Side-chain replacements in a minibinder against a Plasmodiidae thioredoxin-like protein

A loop cysteine marks this site on a thioredoxin-like protein from Plasmodiidae, with phenylalanine, methionine, isoleucine and proline side chains forming a nonpolar surface nearby. The binder is a helical miniprotein of 91 residues. All structures and outcomes here are computed predictions of the interface, with no experiments behind them.

Target sequence: MKRTDDKIYVDINNEEEYKNLFDDKNDILYIIDIYTRWCGPCIFTFEMINKIYKNNLIFSENVKLFSICAQTVSSLKNYDNNCKPFYIILKNGEIIQQIQGCNIPLIFSFIDEHLMNKKIN

Starting binder sequence: SQAEVLALWMKKQEKEALEYFKIRLKEAKKDPTKQNIDQAIHFLDFAGALGIYIKVLTNEEYKKKSKKELQEEYNKKEKEAREIVLKIVNQ

In silico complex, binder last:
């Protein structure tokens, strides 16, 4: 079945947009998929996140997913991930974790922790 | 249960990732560029990561694993995927 519904992540198209993510102080967990141009984004991780947290209002209000080509950011221009996805977990302008590879269990552990903390509040 | 339904769905995704791996592996064997090899490794690595998370959903020992333990488990699987592909392509 082809995917024809709403896009579950935001494409970041230039360095200024990328840097603007670091200015946000909204207590929302940002997950940024940084991919190399010749490998393209790995959308499977984000599709799984969307499936798992479908209809979860706490998730939809507190987690945002982004994708950016490394070659559009000067500090990442020469990044070569060997086709391994690279993720930044970002909150309130701070990098919580850099995750090399499609480490689904680790990514989800950060999401679940964030959502549990929001549920308590 | 929701965990069981999710685990079944993830098993389908794991199988799909392995089908993409097979396609990319054939391309890498035919034309062993860095990009083609890396693409084959990527899908096998992704399937491995799904396997770990399926265990997190269905296995009590895995549910207790720390972030550090999950990172180490993933790193081992990723290394294995890379070694497998490189061995096959170099035959």
């Amino acid at each position: 079945m082809k995917r024809t519904d709403d896009k579950i992540y935001v494409d970041i198209n230039n360095e200024e947009e990328y840097k603007n993510l670091f200015d946000d102080k909204n207590d929302i967990l940002y997950i940024i998929d940084i991919y190399t141009r010749w490998c393209g984004p790995c959308i499977f991780t984000f599709e799984m996140i969307n499936k798992i947290y479908k209809n979860n209002l706490i998730f939809s209000e507190n987690v945002k997913l982004f994708s950016i080509c490394a070659q559009t950011v000067s500090s990442l221009k020469n990044y070569d991930n060997n086709c391994k996805p690279f993720y930044i977990i970002l909150k309130n302008g701070e990098i919580i974790q850099q995750i090399q590879g499609c480490n689904i269990p680790l990514i989800f552990s950060f999401i679940d922790e964030h959502l549990m903390n929001k549920k308590i509040n | 249960s929701q965990a069981e339904v999710l685990a079944l769905w993830m098993k389908k995704q794991e199988k799909e990732a392995l089908e993409y791996f097979k396609i990319r592996l054939k391309e890498a064997k035919k034309d062993p560029t860095k990009q083609n090899i890396d693409q084959a490794i990527h899908f096998l690595d992704f399937a491995g990561a799904l396997g770990i998370y399926i265990k997190v959903l269905t296995n009590e020992e895995y549910k207790k694993k720390s972030k550090k333990e999950l990172q180490e488990e993933y790193n081992k699987k990723e290394k294995e995927a890379r070694e497998i592909v490189l061995k096959i392509v170099n035959q």

Each variant makes one replacement in the current lead, the best design so far, which at first is the starting binder.

Would you expect F46Q, in the binder's second helix, to destabilise the complex? Yes, the complex is predicted to be less stable. F46 lies against target F44, M48, C102 and I104, whereas glutamine reaches only F44 and C102. Binder F43 and A49 also lose contacts. A polar amide probably suits this nonpolar patch poorly, and F46 stays.

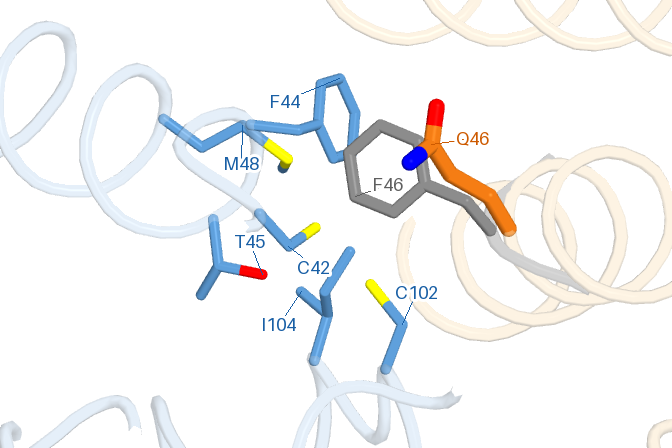
F46Q, with the old side chain in gray, the new one in orange and target C42, F44, T45, M48, C102 and I104 in blue. These views use one predicted model apiece and draw its polar contacts as dashes; the text follows the consensus of the predictions, so the two can differ.

Should D45T, in the same helix, be considered a gain-of-binding variant? Yes, the predicted gain is large, and it becomes the current lead. D45 only grazes target C102, and threonine has no steady partner, so direct contacts do not explain the result. Elsewhere, binder Q13 now meets target M48 and binder H42 meets C102, though some other contacts lapse. Removing a carboxylate, which is costly to shield from water, may help the helix settle against the target.

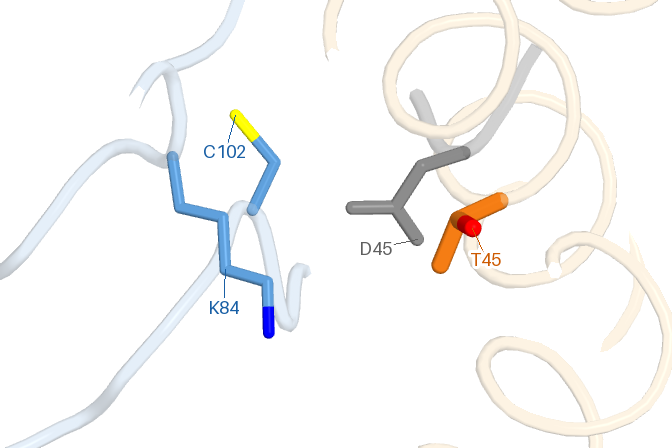
D45T with target K84 and C102.

Is I52M, further along the binder's second helix, predicted to improve on the current lead? No, the two are roughly equal. Both side chains rest against target P105, suggesting that either nonpolar shape can cover the proline ring. Binder L70 gains contacts with target N103 and L106 without evident benefit, and the isoleucine stays.

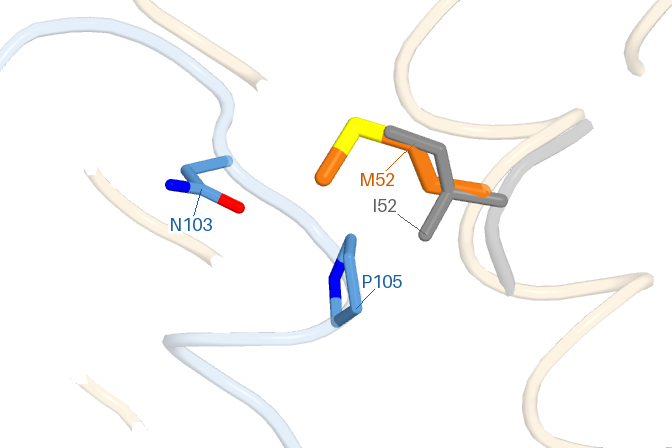
Binder I52M with target N103 and P105.

Does Y74F, in the fourth helix, raise, lower or preserve binding? It preserves predicted binding and is not adopted. Losing the hydroxyl removes a hydrogen bond to the backbone of target C102, but the ring still lies along G101, C102 and N103. That bond appears dispensable while the ring remains.

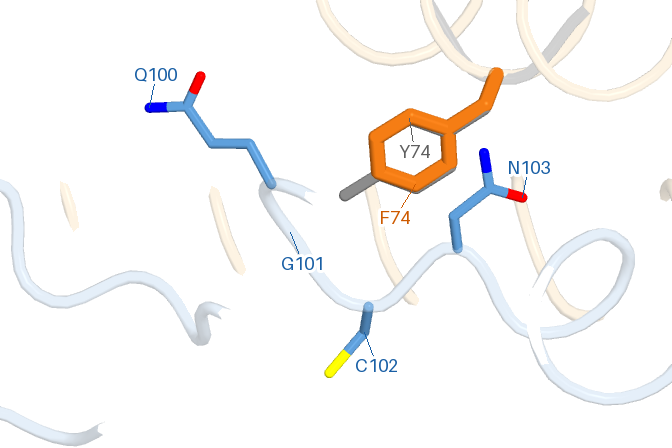
Y74F beside target Q100, G101, C102 and N103.

Which direction does binding move with F43H, in the second helix? Predicted binding stays flat. F43 touches target F44, while the more polar histidine finds no lasting partner. This aromatic pairing seems to add little, and the current lead is unchanged.

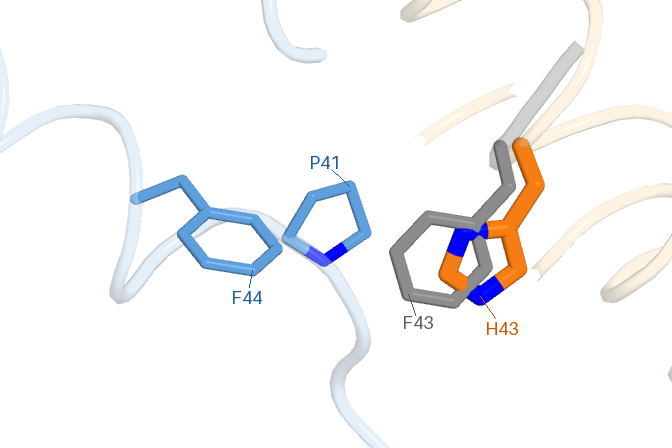
F43H with target P41 and F44.

Would you expect L6A, in the first helix, to destabilise the complex? No, computed stability stays about the same. Leucine leans on target I52, which the short alanine scarcely reaches. This nonpolar contact is probably peripheral, and L6 is retained.

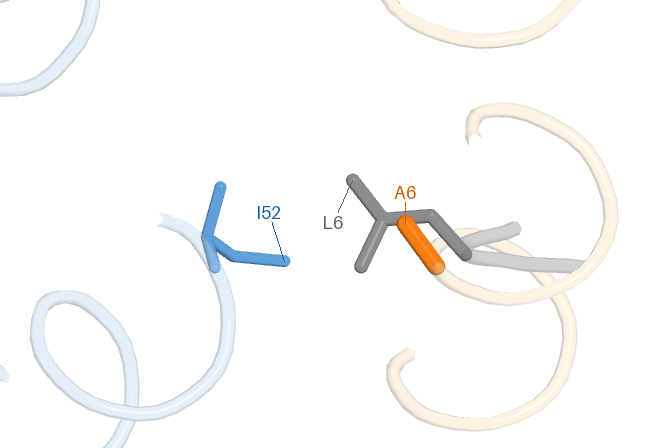
L6A with target I52.

Should E78W, in the fourth helix, count as a gain-of-binding variant? No, it is predicted to be neutral and is set aside. The glutamate's salt bridge with target K84 gives way to an indole lying against that lysine, and binder R82 no longer holds its like charge near K84. The losses and gains may offset each other.

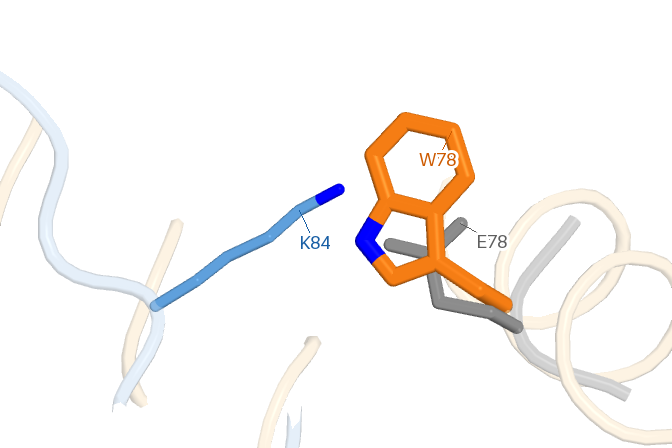
E78W with target K84.

Is W9F, in the first helix, predicted to be an improvement? No, it is about level with the current lead, which keeps W9. Tryptophan covers target M48 and K51, while phenylalanine covers target K51 and I52. Either ring seems able to supply a nonpolar face to this target helix.

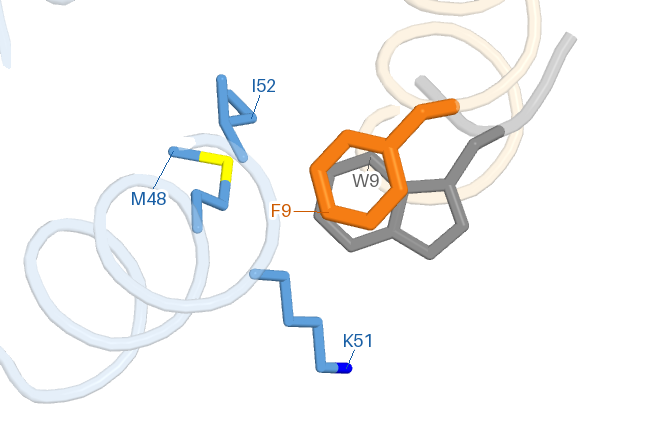
W9F with target M48, K51 and I52.

Does E16M, also in the first helix, raise, lower or preserve binding? Modelled binding is preserved. Neither side chain holds a steady contact, so the added nonpolar surface apparently has nothing to work against. Binder H42 loses touch with target C102 at no clear cost, and E16 stays.

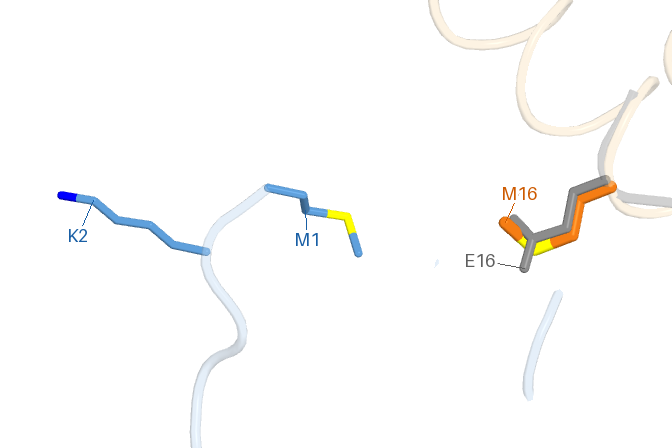
E16M with target M1 and K2.

Which way does binding move with Q13R, in the same helix? It is predicted to go nowhere. Glutamine touches target M48, whereas arginine settles on no partner, and the salt bridge from binder E78 to target K84 also disappears. Neither contact looks essential, and the current lead stands.

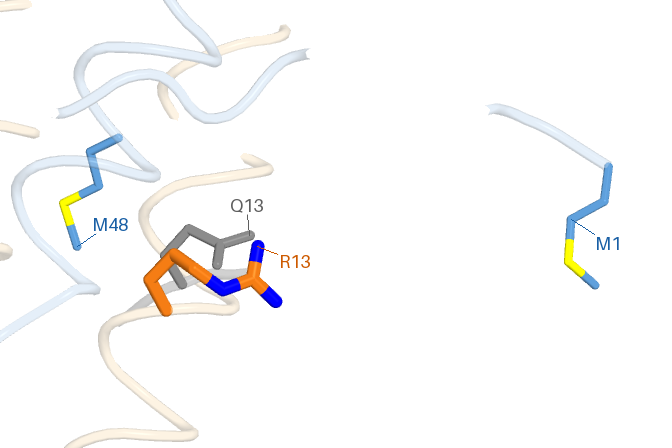
Q13R with target M1 and M48.

Would you expect H42G, in the second helix, to destabilise the complex? No, the complex is predicted to be more stable, and H42G joins D45T in the current lead. Histidine presses against target P85 and C102, while glycine just brushes P41 and C102. Elsewhere, binder W9 reaches target I52, binder E16 meets target F44, and binder Q35 trades its packing against target W38 for a hydrogen bond to that backbone. Binder Q13 and E78 lose their contacts. Glycine usually costs a helix some stability, but removing bulk here may let the surrounding surfaces fit better.

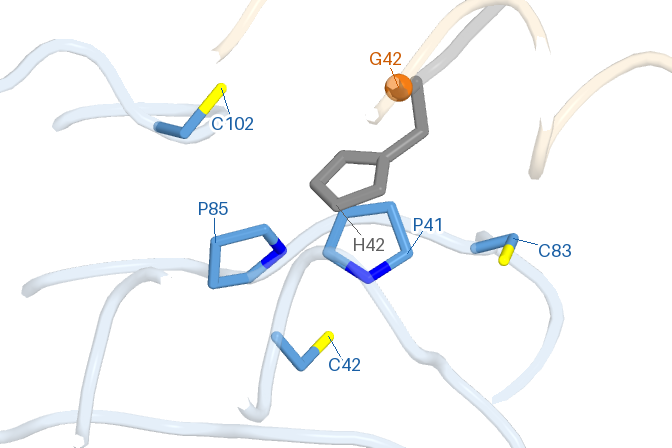
H42G with target P41, C42, C83, P85 and C102.

Should K34A, early in the second helix, be considered a gain-of-binding variant? No, its predicted effect is neutral. In the current lead K34 only skims target N81, and alanine makes no lasting contact, so there is probably little to lose. The hydrogen bond from binder Q35 to target W38 also goes. K34 is kept.

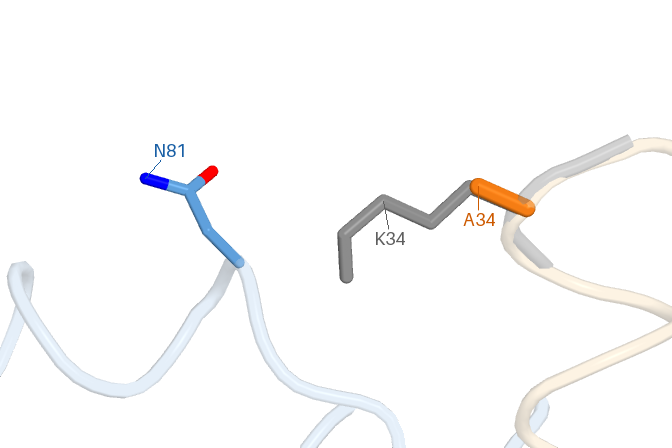
K34A with target N81.

Is W9F predicted to be an improvement now that the current lead carries H42G? No, it is again roughly equal and is not adopted. This time both rings touch target M48, K51 and I52, supporting the idea that the smaller one suffices. Binder Y53 loses its hydrogen bond to target D112 without an evident penalty.

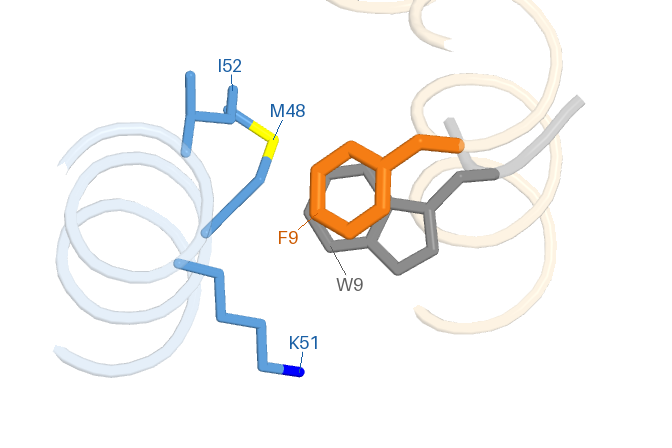
W9F beside target M48, K51 and I52.

Does F46M, in the second helix, raise, lower or preserve binding? Computed binding is preserved, and F46 stays. The ring now spans target F44, T45, M48, C102 and I104. Methionine gives up target T45 and I104 but adds P41, and binder A17 meets target F44. A flexible nonpolar chain appears to be an adequate substitute.

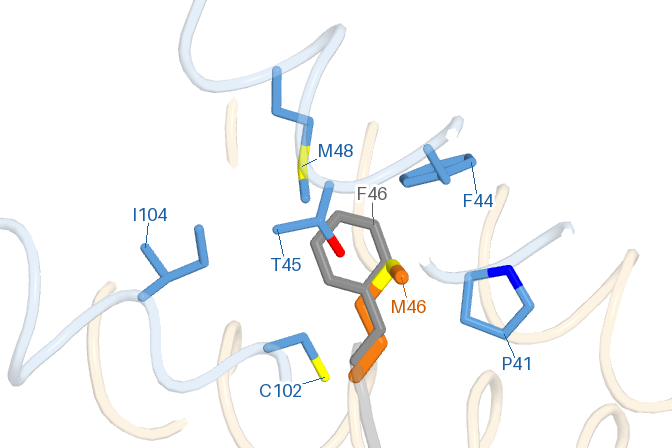
F46M with target P41, F44, T45, M48, C102 and I104.

Which direction does binding move with F46V? It stays flat in the prediction, leaving the current lead in place. Of the ring's partners, valine keeps only target F44 and C102, just as glutamine does. Their different outcomes suggest that nonpolar character matters more than reach. However, F46Q lacks D45T and H42G, so the background may also contribute.

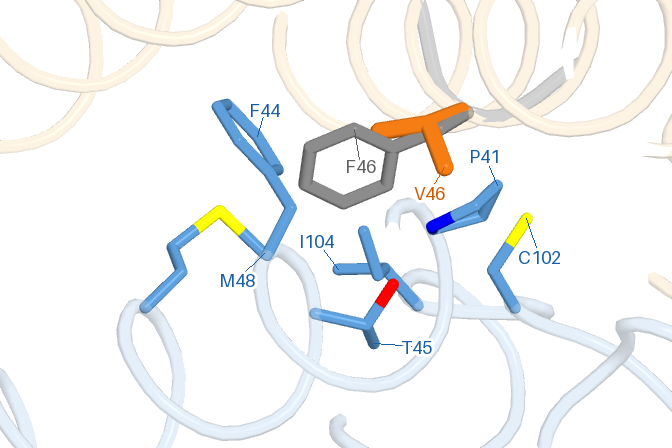
F46V with target P41, F44, T45, M48, C102 and I104.

Would you expect L6Y, in the first helix, to destabilise the complex? No, predicted stability is much the same, and L6 remains. Tyrosine exchanges the nonpolar contact with target I52 for a hydrogen bond to target N56. Together with L6A, this suggests a position that accepts very different sizes.

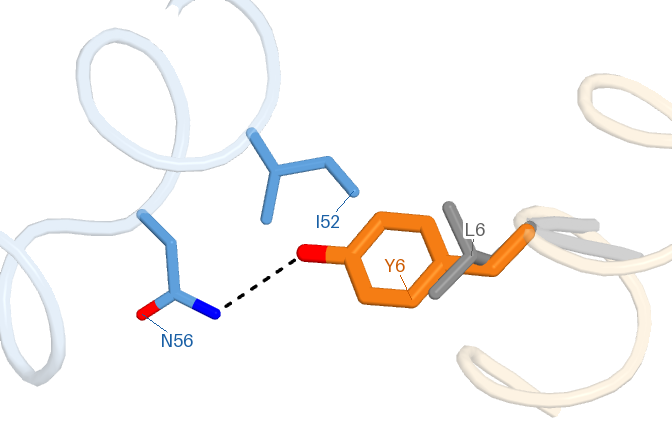
L6Y with target I52 and N56.

Should Y74Q, in the fourth helix, be considered a gain-of-binding variant? No, the predicted loss of binding is large, and Y74 stays. Glutamine still touches target N103 but loses G101, C102 and the backbone hydrogen bond. Binder Q35, L50 and Y53 also lose contacts with target W38, I104 and D112, respectively. Since Y74F gives up the same hydrogen bond harmlessly in an earlier lead, the missing ring is the likelier cause.

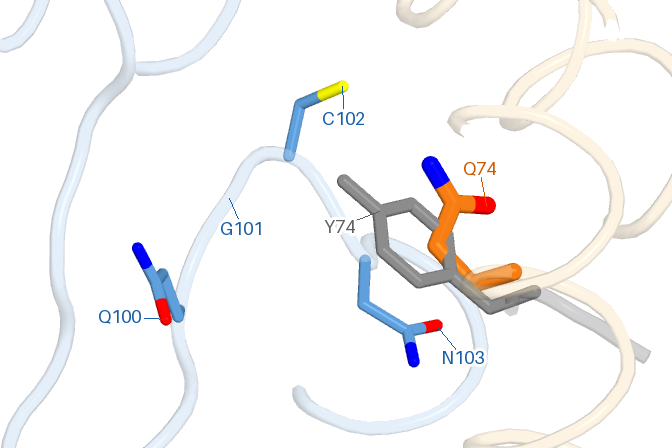
Y74Q with target Q100, G101, C102 and N103.

The best design overall carries D45T/H42G. It ranks far above the starting binder, and its interface is predicted with confidence.

Final binder sequence: SQAEVLALWMKKQEKEALEYFKIRLKEAKKDPTKQNIDQAIGFLTFAGALGIYIKVLTNEEYKKKSKKELQEEYNKKEKEAREIVLKIVNQ

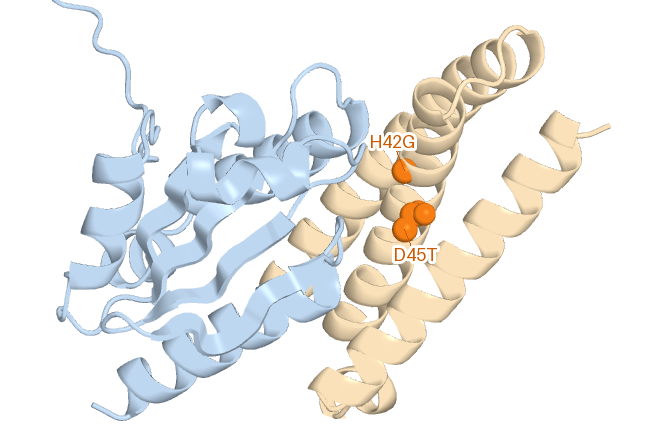
The whole final complex, with the target in pale blue, the binder in pale orange and the D45T/H42G positions as orange spheres.

Against this target, the predictions favor a binder that covers the loop around C102 and the nonpolar surface beside it. Binder position 74 calls for an aromatic ring, tyrosine or phenylalanine, along target G101 to N103. Position 46 suits a nonpolar side chain facing target F44 and C102, with phenylalanine, methionine and valine comparable in the final background. Nearby, threonine is favored over aspartate at 45, and glycine over histidine at 42.

Binder L50, Y53, K67 and L70 extend the modelled interface along the target helix from I104 to E113, but no variant tests them. Binder positions 6, 9, 13, 16, 34, 43, 52 and 78 tolerate the replacements tried without gaining from them. The predictions argue against glutamine at 46 or 74 and, by inference, against negative charge at 45 or bulk at 42.